Q: What surface does this minibinder cover on its target, a glucosaminidase domain-containing protein from Bacillota?

Target: MSSSGTGQSLRGSSANAQKLNTQLGGVLKNYGGTIEKLAQKYNIDPALGAAIIMHETGNGTSNAAKSKNNVGGMMGKNGLITYPSIEAGIDAMFSNLKRNYFDSGLTSIEAIQKKYAPIGAKNDPTGLNKNWVPAVTKYYNALRR

Starting binder: QYLPHDEFVKYIKDLEKKDPKLYKRVEKLLKEKGIDEDQSPAKDFKSAFFDSLEEAKKELAAQ

Folding the sequences together gives this model.
Amino acid sequence: MSSSGTGQSLRGSSANAQKLNTQLGGVLKNYGGTIEKLAQKYNIDPALGAAIIMHETGNGTSNAAKSKNNVGGMMGKNGLITYPSIEAGIDAMFSNLKRNYFDSGLTSIEAIQKKYAPIGAKNDPTGLNKNWVPAVTKYYNALRR
Amino acid sequence: QYLPHDEFVKYIKDLEKKDPKLYKRVEKLLKEKGIDEDQSPAKDFKSAFFDSLEEAKKELAAQ
């Protein structure tokens, strides 16, 4: 029995959306199709986007995800941003990832981490950011297969 | 040490009032680093802001 890769995903339904939905929780429950759609809009791997979102939100349980629809840890000069919907929050995260990471050539998990969650002894004294790559990689691998 | 979000926002507003020349240079450096002042990942924004602040201080001190 042949298995189909991502190139056989049909419009509006795909194995990626179904696979994402098996892992997504909290306010992200059932948003696999939305994540896949918005990832495709920006030409980003949906498993990568979902992995970042899951890490940033504690899989849909963070206060920012629940109260502000903010799934990327997104901030402006006036503070954490409130989005009108989870879909809008996902769109904003992907839009920024494309514009300020992918368009600049930062497309691998390690390259993205260096800017998204920088590690610095003086600026990160607890070392919390060093967990970003291992955690996102683990989610990414689970979401792809 | 990372500042809480509210303290970071206050720091930015205070800097703009107290030293607008320095703040303007920091703004330019942030844009060069790809920071969208309207929406960026918080850790990216805070790290880039303090790096840019240090750069701007050195540049202005050399004048």

A: It covers the target loop around Met75 and Lys77, helical residues including Asn96, Arg99 and Tyr101, and a stretch from Lys115 to Asn129. The structures and outcomes here all come from computation, with no affinity measured.

Q: What do the binder substitutions H5D in helix 1 and A42H in helix 3 do?

A: They are predicted to diminish binding sharply. His5 originally rests against target Met75 and Leu80, while Ala42 touches Met75 and forms a backbone hydrogen bond with target Gly73. The mutant cannot be placed reliably, leaving the cause unclear.

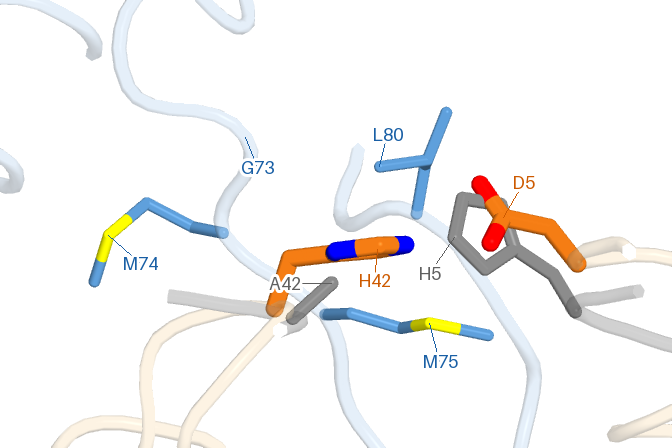
A42H and H5D near target Gly73, Met75 and Leu80, with old side chains gray, new ones orange and target residues blue. The close-ups each come from a single predicted structure, whose polar contacts are dashed; the discussion ignores those that don't recur across predictions.

Q: How about Q39I in the loop before helix 3, with D44F and F45M in that helix?

A: A large loss of binding is predicted, with no dependable pose. Gln39 hydrogen-bonds to target Tyr83, Asp44 to Tyr101, and Phe45 covers target Met75 through Lys77. Asp44 also pairs with target Lys115, so losing polar groups may matter.

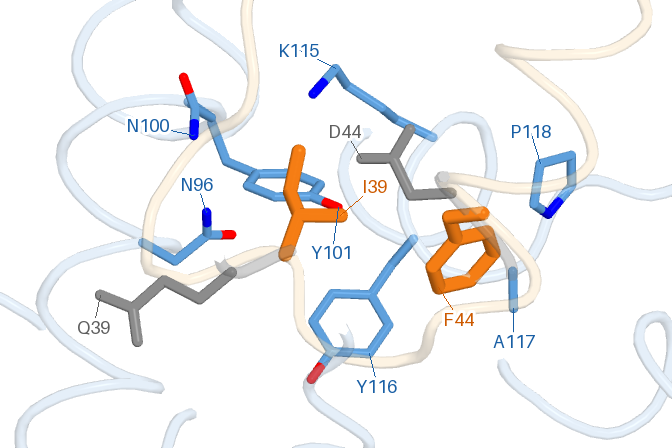
Q39I and D44F overlaid on the earlier pose, near target Asn96, Tyr101 and Lys115.

Q: And E37D with P41K, both in that loop?

A: This pair is predicted to diminish binding greatly. Glu37 bonds to target Lys77 backbone to backbone, and Pro41 nestles against target Met74 and Tyr116. No convincing complex emerges, perhaps because lysine lacks proline's rigid, nonpolar ring.

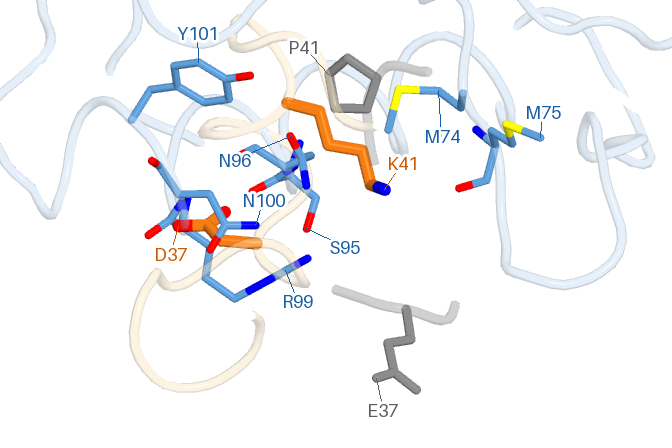
P41K and E37D superimposed on the earlier pose, beside target Met74, Asn96 and Arg99.

Q: What about K43Y and D44L in helix 3?

A: Predicted binding falls steeply, and the placement becomes uncertain. The substitutions remove the groups that hydrogen-bond to target Asn129 and Tyr101 and pair with Lys115, a plausible cost.

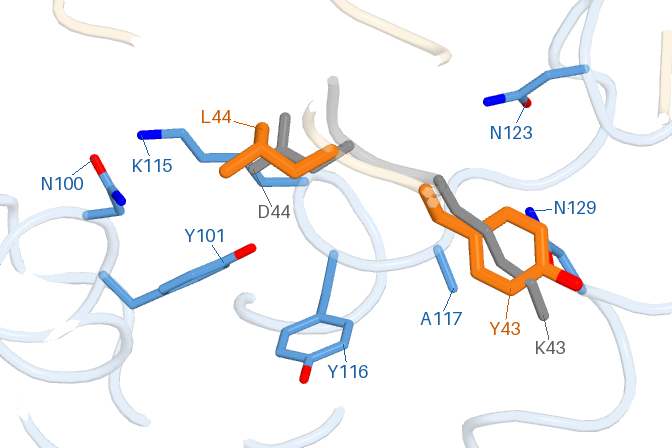
K43Y and D44L with target Tyr101, Lys115 and Asn129.

Q: Does Y2K, near the N-terminus, matter alongside K43R?

A: Binding is predicted to stay about level, so the starting design remains the incumbent. Position 2 loses its hold on target Asn123 and Pro125. Arg43 trades a hydrogen bond to target Asn129 for a salt bridge with target Glu56, possibly offsetting the losses.

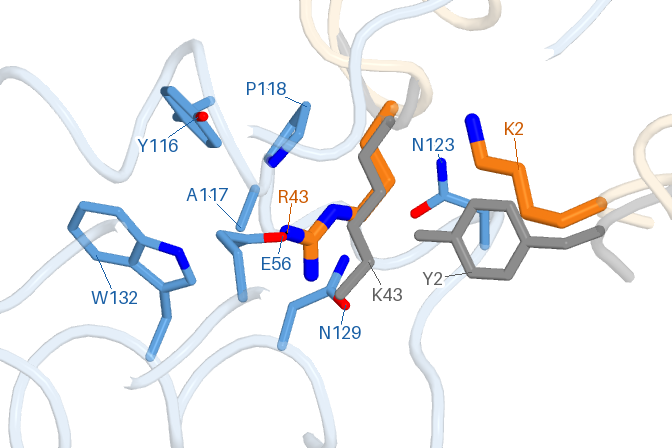
K43R and Y2K with target Glu56, Asn123 and Asn129.

Q: What happens with H5V, E37H and F45W?

A: They are predicted to diminish binding severely. His5 and Phe45 both lean on target Met75, and shrinking one while enlarging the other may spoil that fit, though there is no reliable pose to check.

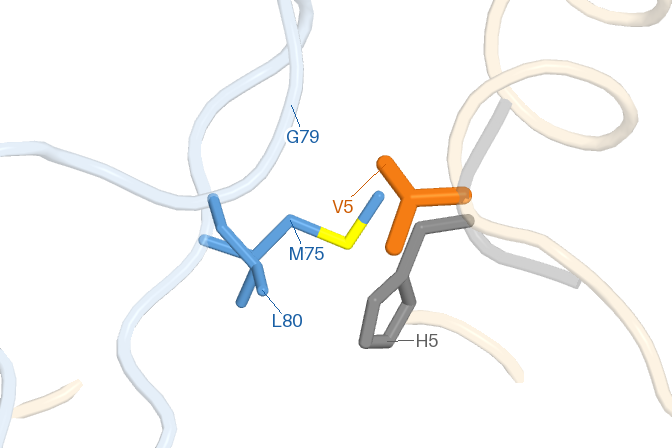
H5V laid onto the earlier pose, near target Met75 and Leu80.

Q: And the loop substitutions E37M and Q39E?

A: This mutant is predicted to boost binding and becomes the incumbent. Met37 keeps the backbone bond to target Lys77. Glu39 still hydrogen-bonds to target Tyr83 and now meets Ile81. Its charge may suit nearby target Arg99, although binder Asp36 loses its salt bridge there. Neither substitution can be credited alone.

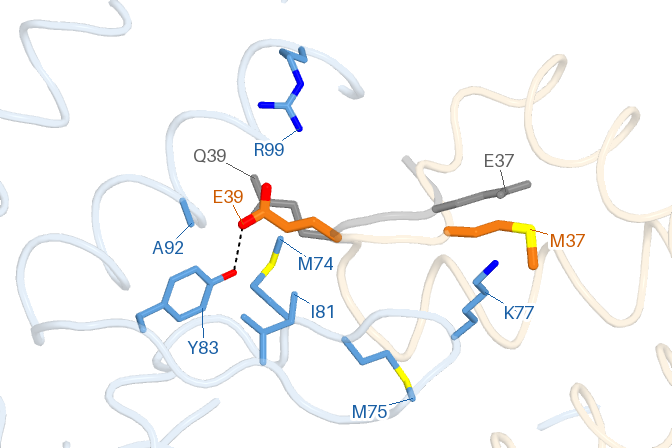
Q39E and E37M among target Lys77, Ile81, Tyr83 and Arg99.

Q: What does adding D38P in the loop and S47L in helix 3 do?

A: Modelled binding drops heavily, without a trustworthy pose. Both original residues only graze the target, so contacts explain little. Proline might distort the loop whose backbone bonds to target Met75 and Lys77.

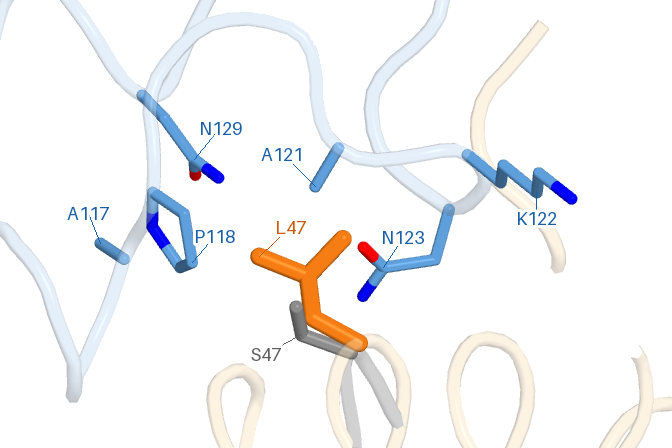
S47L overlaid on the earlier pose, beside target Pro118, Ala121 and Asn123.

Q: Suppose H5D and A42H come with D44S?

A: Together they are predicted to boost binding, and all three carry forward. Asp5 touches target Met75, and His42 adds packing against Gly73. Ser44 gives up target Tyr101 but bonds to the backbones of Lys115 and Tyr116, perhaps because a small residue can approach closely. Binder Glu39 also gains a salt bridge with target Arg99. H5D and A42H fare badly in the starting design, so their effect apparently depends on Ser44, the altered loop, or both.

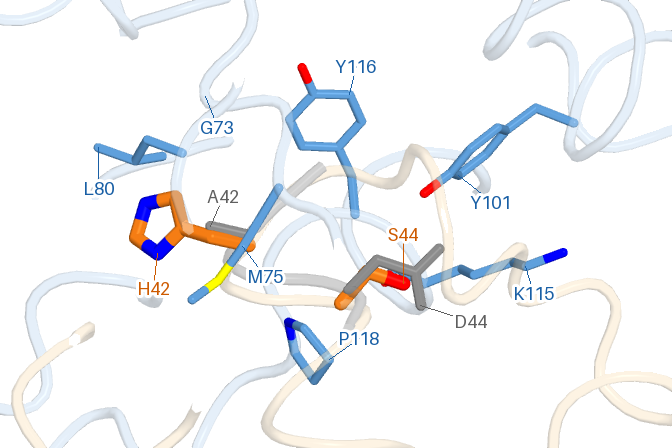
D44S and A42H with target Gly73, Met75, Lys115 and Tyr116.

Q: What about I12M in helix 1 with F45L?

A: The prediction is a boost in binding, making this the incumbent. Leu45 keeps target Met75 but releases Gly76, Met12 brushes target Lys77, and His42 now reaches target Leu80. A smaller hydrophobic residue may let helix 3 settle, but other contacts disappear and the explanation is tentative.

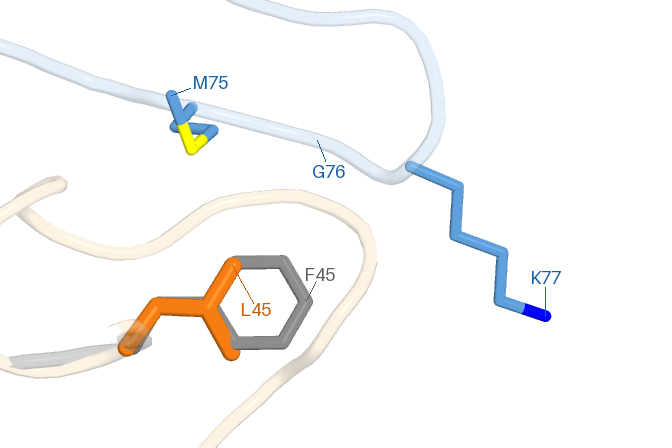
F45L beside target Met75, Gly76 and Lys77.

Q: How do D38E, H42S and S47E fare?

A: They are predicted to diminish binding drastically, leaving no credible pose. Serine probably cannot replace the His42 ring against target Gly73, Met75 and Leu80. Glutamate may also crowd the spot where Ser47 now meets target Pro118 and hydrogen-bonds to Asn123.

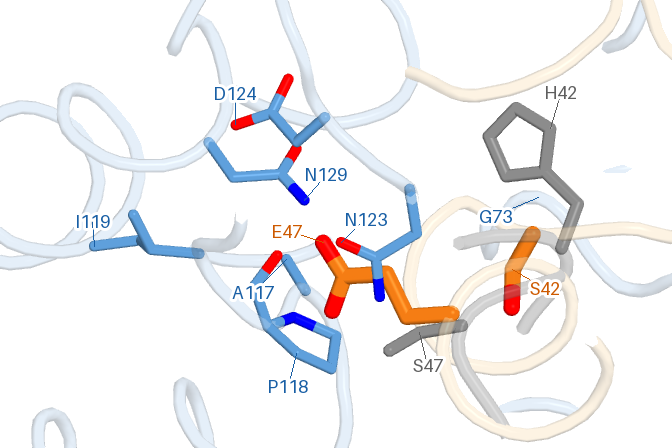
H42S and S47E superimposed on the earlier pose, near target Gly73, Pro118 and Asn123.

Q: And D38E with F8A in helix 1 and I35L in the loop?

A: Much weaker binding is expected, even though Glu38 gains a salt bridge with target Lys77. Position 35 remains marginal. Ala8 scarcely reaches target Met75, so losing the phenylalanine's hydrophobic cover is a likely cause.

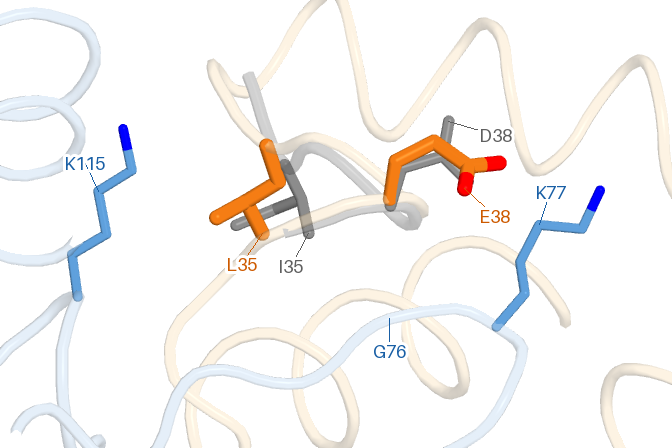
D38E and I35L with target Lys77 and Lys115.

Q: What of K13L in helix 1, E27A in helix 2 and S40V in the loop?

A: These are predicted to diminish binding. Val40 preserves the backbone bond to target Met75. However, the nonpolar replacements lose Lys13's hydrogen bond to target Asn78 and Glu27's salt bridge with target Lys77, which may explain the decline.

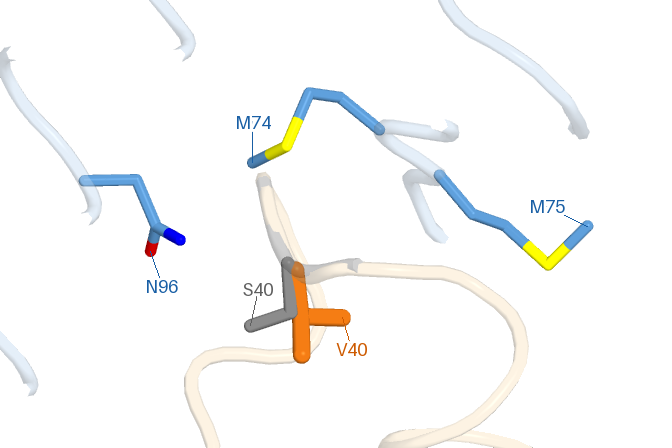
S40V next to target Met74, Met75 and Asn96.

Q: What follows from K13Q and S44K?

A: A steep fall in binding is predicted. Gln13 still bonds to target Asn78, which points suspicion at Lys44. It reaches target Tyr101 but loses the backbone bonds to Lys115 and Tyr116, and brings positive charge near Lys115.

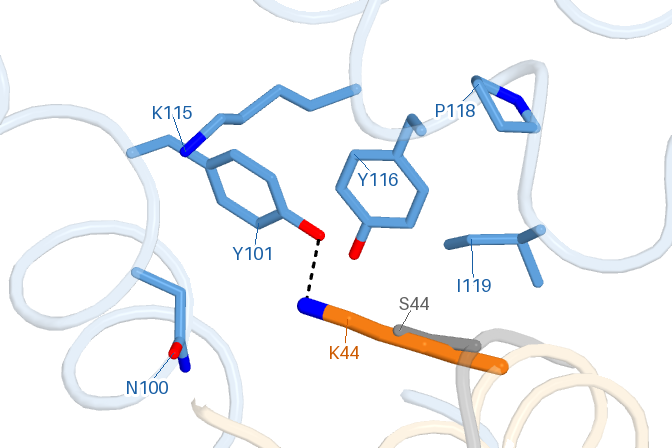
S44K with target Tyr101, Lys115 and Tyr116.

Q: How about D38E with E39Y?

A: Binding is predicted to diminish. Glu38 pairs with target Lys77, and Tyr39 lies against target Met74, Ala92, Asn96 and Arg99. Those gains seem not to repay the loss of Glu39's hydrogen bond to target Tyr83 and salt bridge with Arg99.

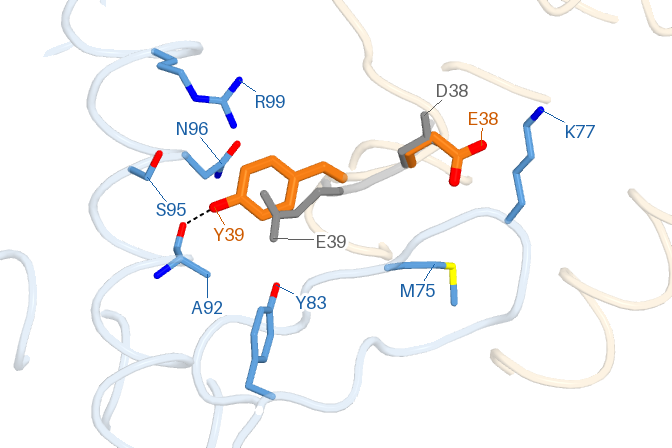
E39Y and D38E among target Lys77, Tyr83, Ala92 and Arg99.

Q: And Y2F with S44E?

A: This mutant is also predicted to diminish binding. Phe2 retains contact with target Pro125. Glu44 bonds to target Asn96 and Tyr101 instead of the Lys115 and Tyr116 backbone, while Glu39 loses its links to target Asn96 and Arg99. The longer side chain may shift the neighbouring loop.

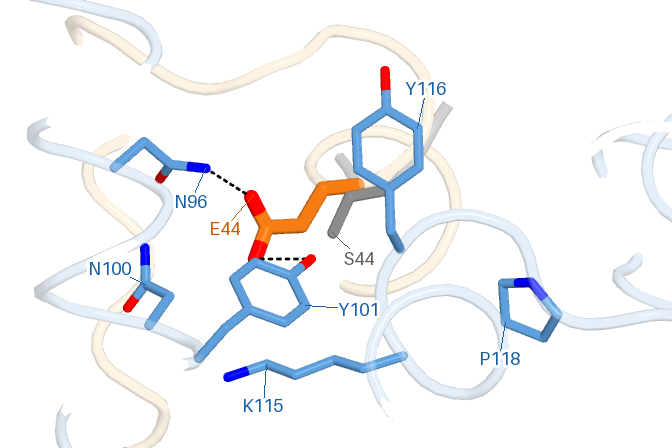
S44E near target Asn96, Tyr101 and Tyr116.

Q: What do M37R in the loop and E54M in helix 3 do?

A: They leave predicted binding essentially unchanged, and the incumbent stays. Arg37 still lies against target Lys77 but without the backbone bond, while binder Lys43 gains a bond to target Asn123. Position 54 only skims target Lys122 either way.

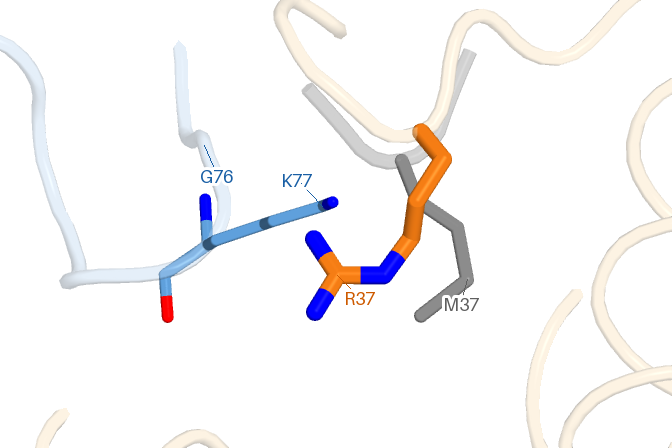
M37R beside target Gly76 and Lys77.

Q: Which design comes out best overall?

A: The one carrying H5D, I12M, E37M, Q39E, A42H, D44S and F45L, a combination predicted to boost binding greatly over the start.

Final binder: QYLPDDEFVKYMKDLEKKDPKLYKRVEKLLKEKGIDMDESPHKSLKSAFFDSLEEAKKELAAQ

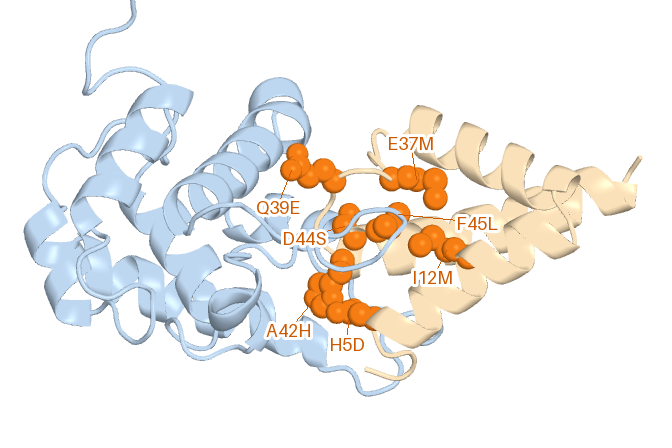
The whole final complex, with the target pale blue, the binder pale orange and the substituted side chains as orange spheres.

Q: So what does this target want from a binder?

A: The predictions favor surrounding target Met75 with binder positions 5, 8, 42 and 45: an aromatic ring at 8, leucine at 45 and, in this background, aspartate at 5 and histidine at 42. Backbone bonds from binder positions 37, 40 and 42 hold the same target loop, with Pro41 against target Met74 and Tyr116.

Around that centre, they favor glutamate at 39 for target Tyr83 and Arg99, small polar residues at 44 and 47, a hydrogen-bonding side chain at 13 for target Asn78, and an acid at 27 for target Lys77.

They disfavor mutants that strip the ring from 8, put bulky or long side chains at 44, add proline at 38 or remove it from 41. An extra salt bridge from Glu38 is no guarantee of improvement. Since every mutant combines substitutions, each of these preferences remains an inference.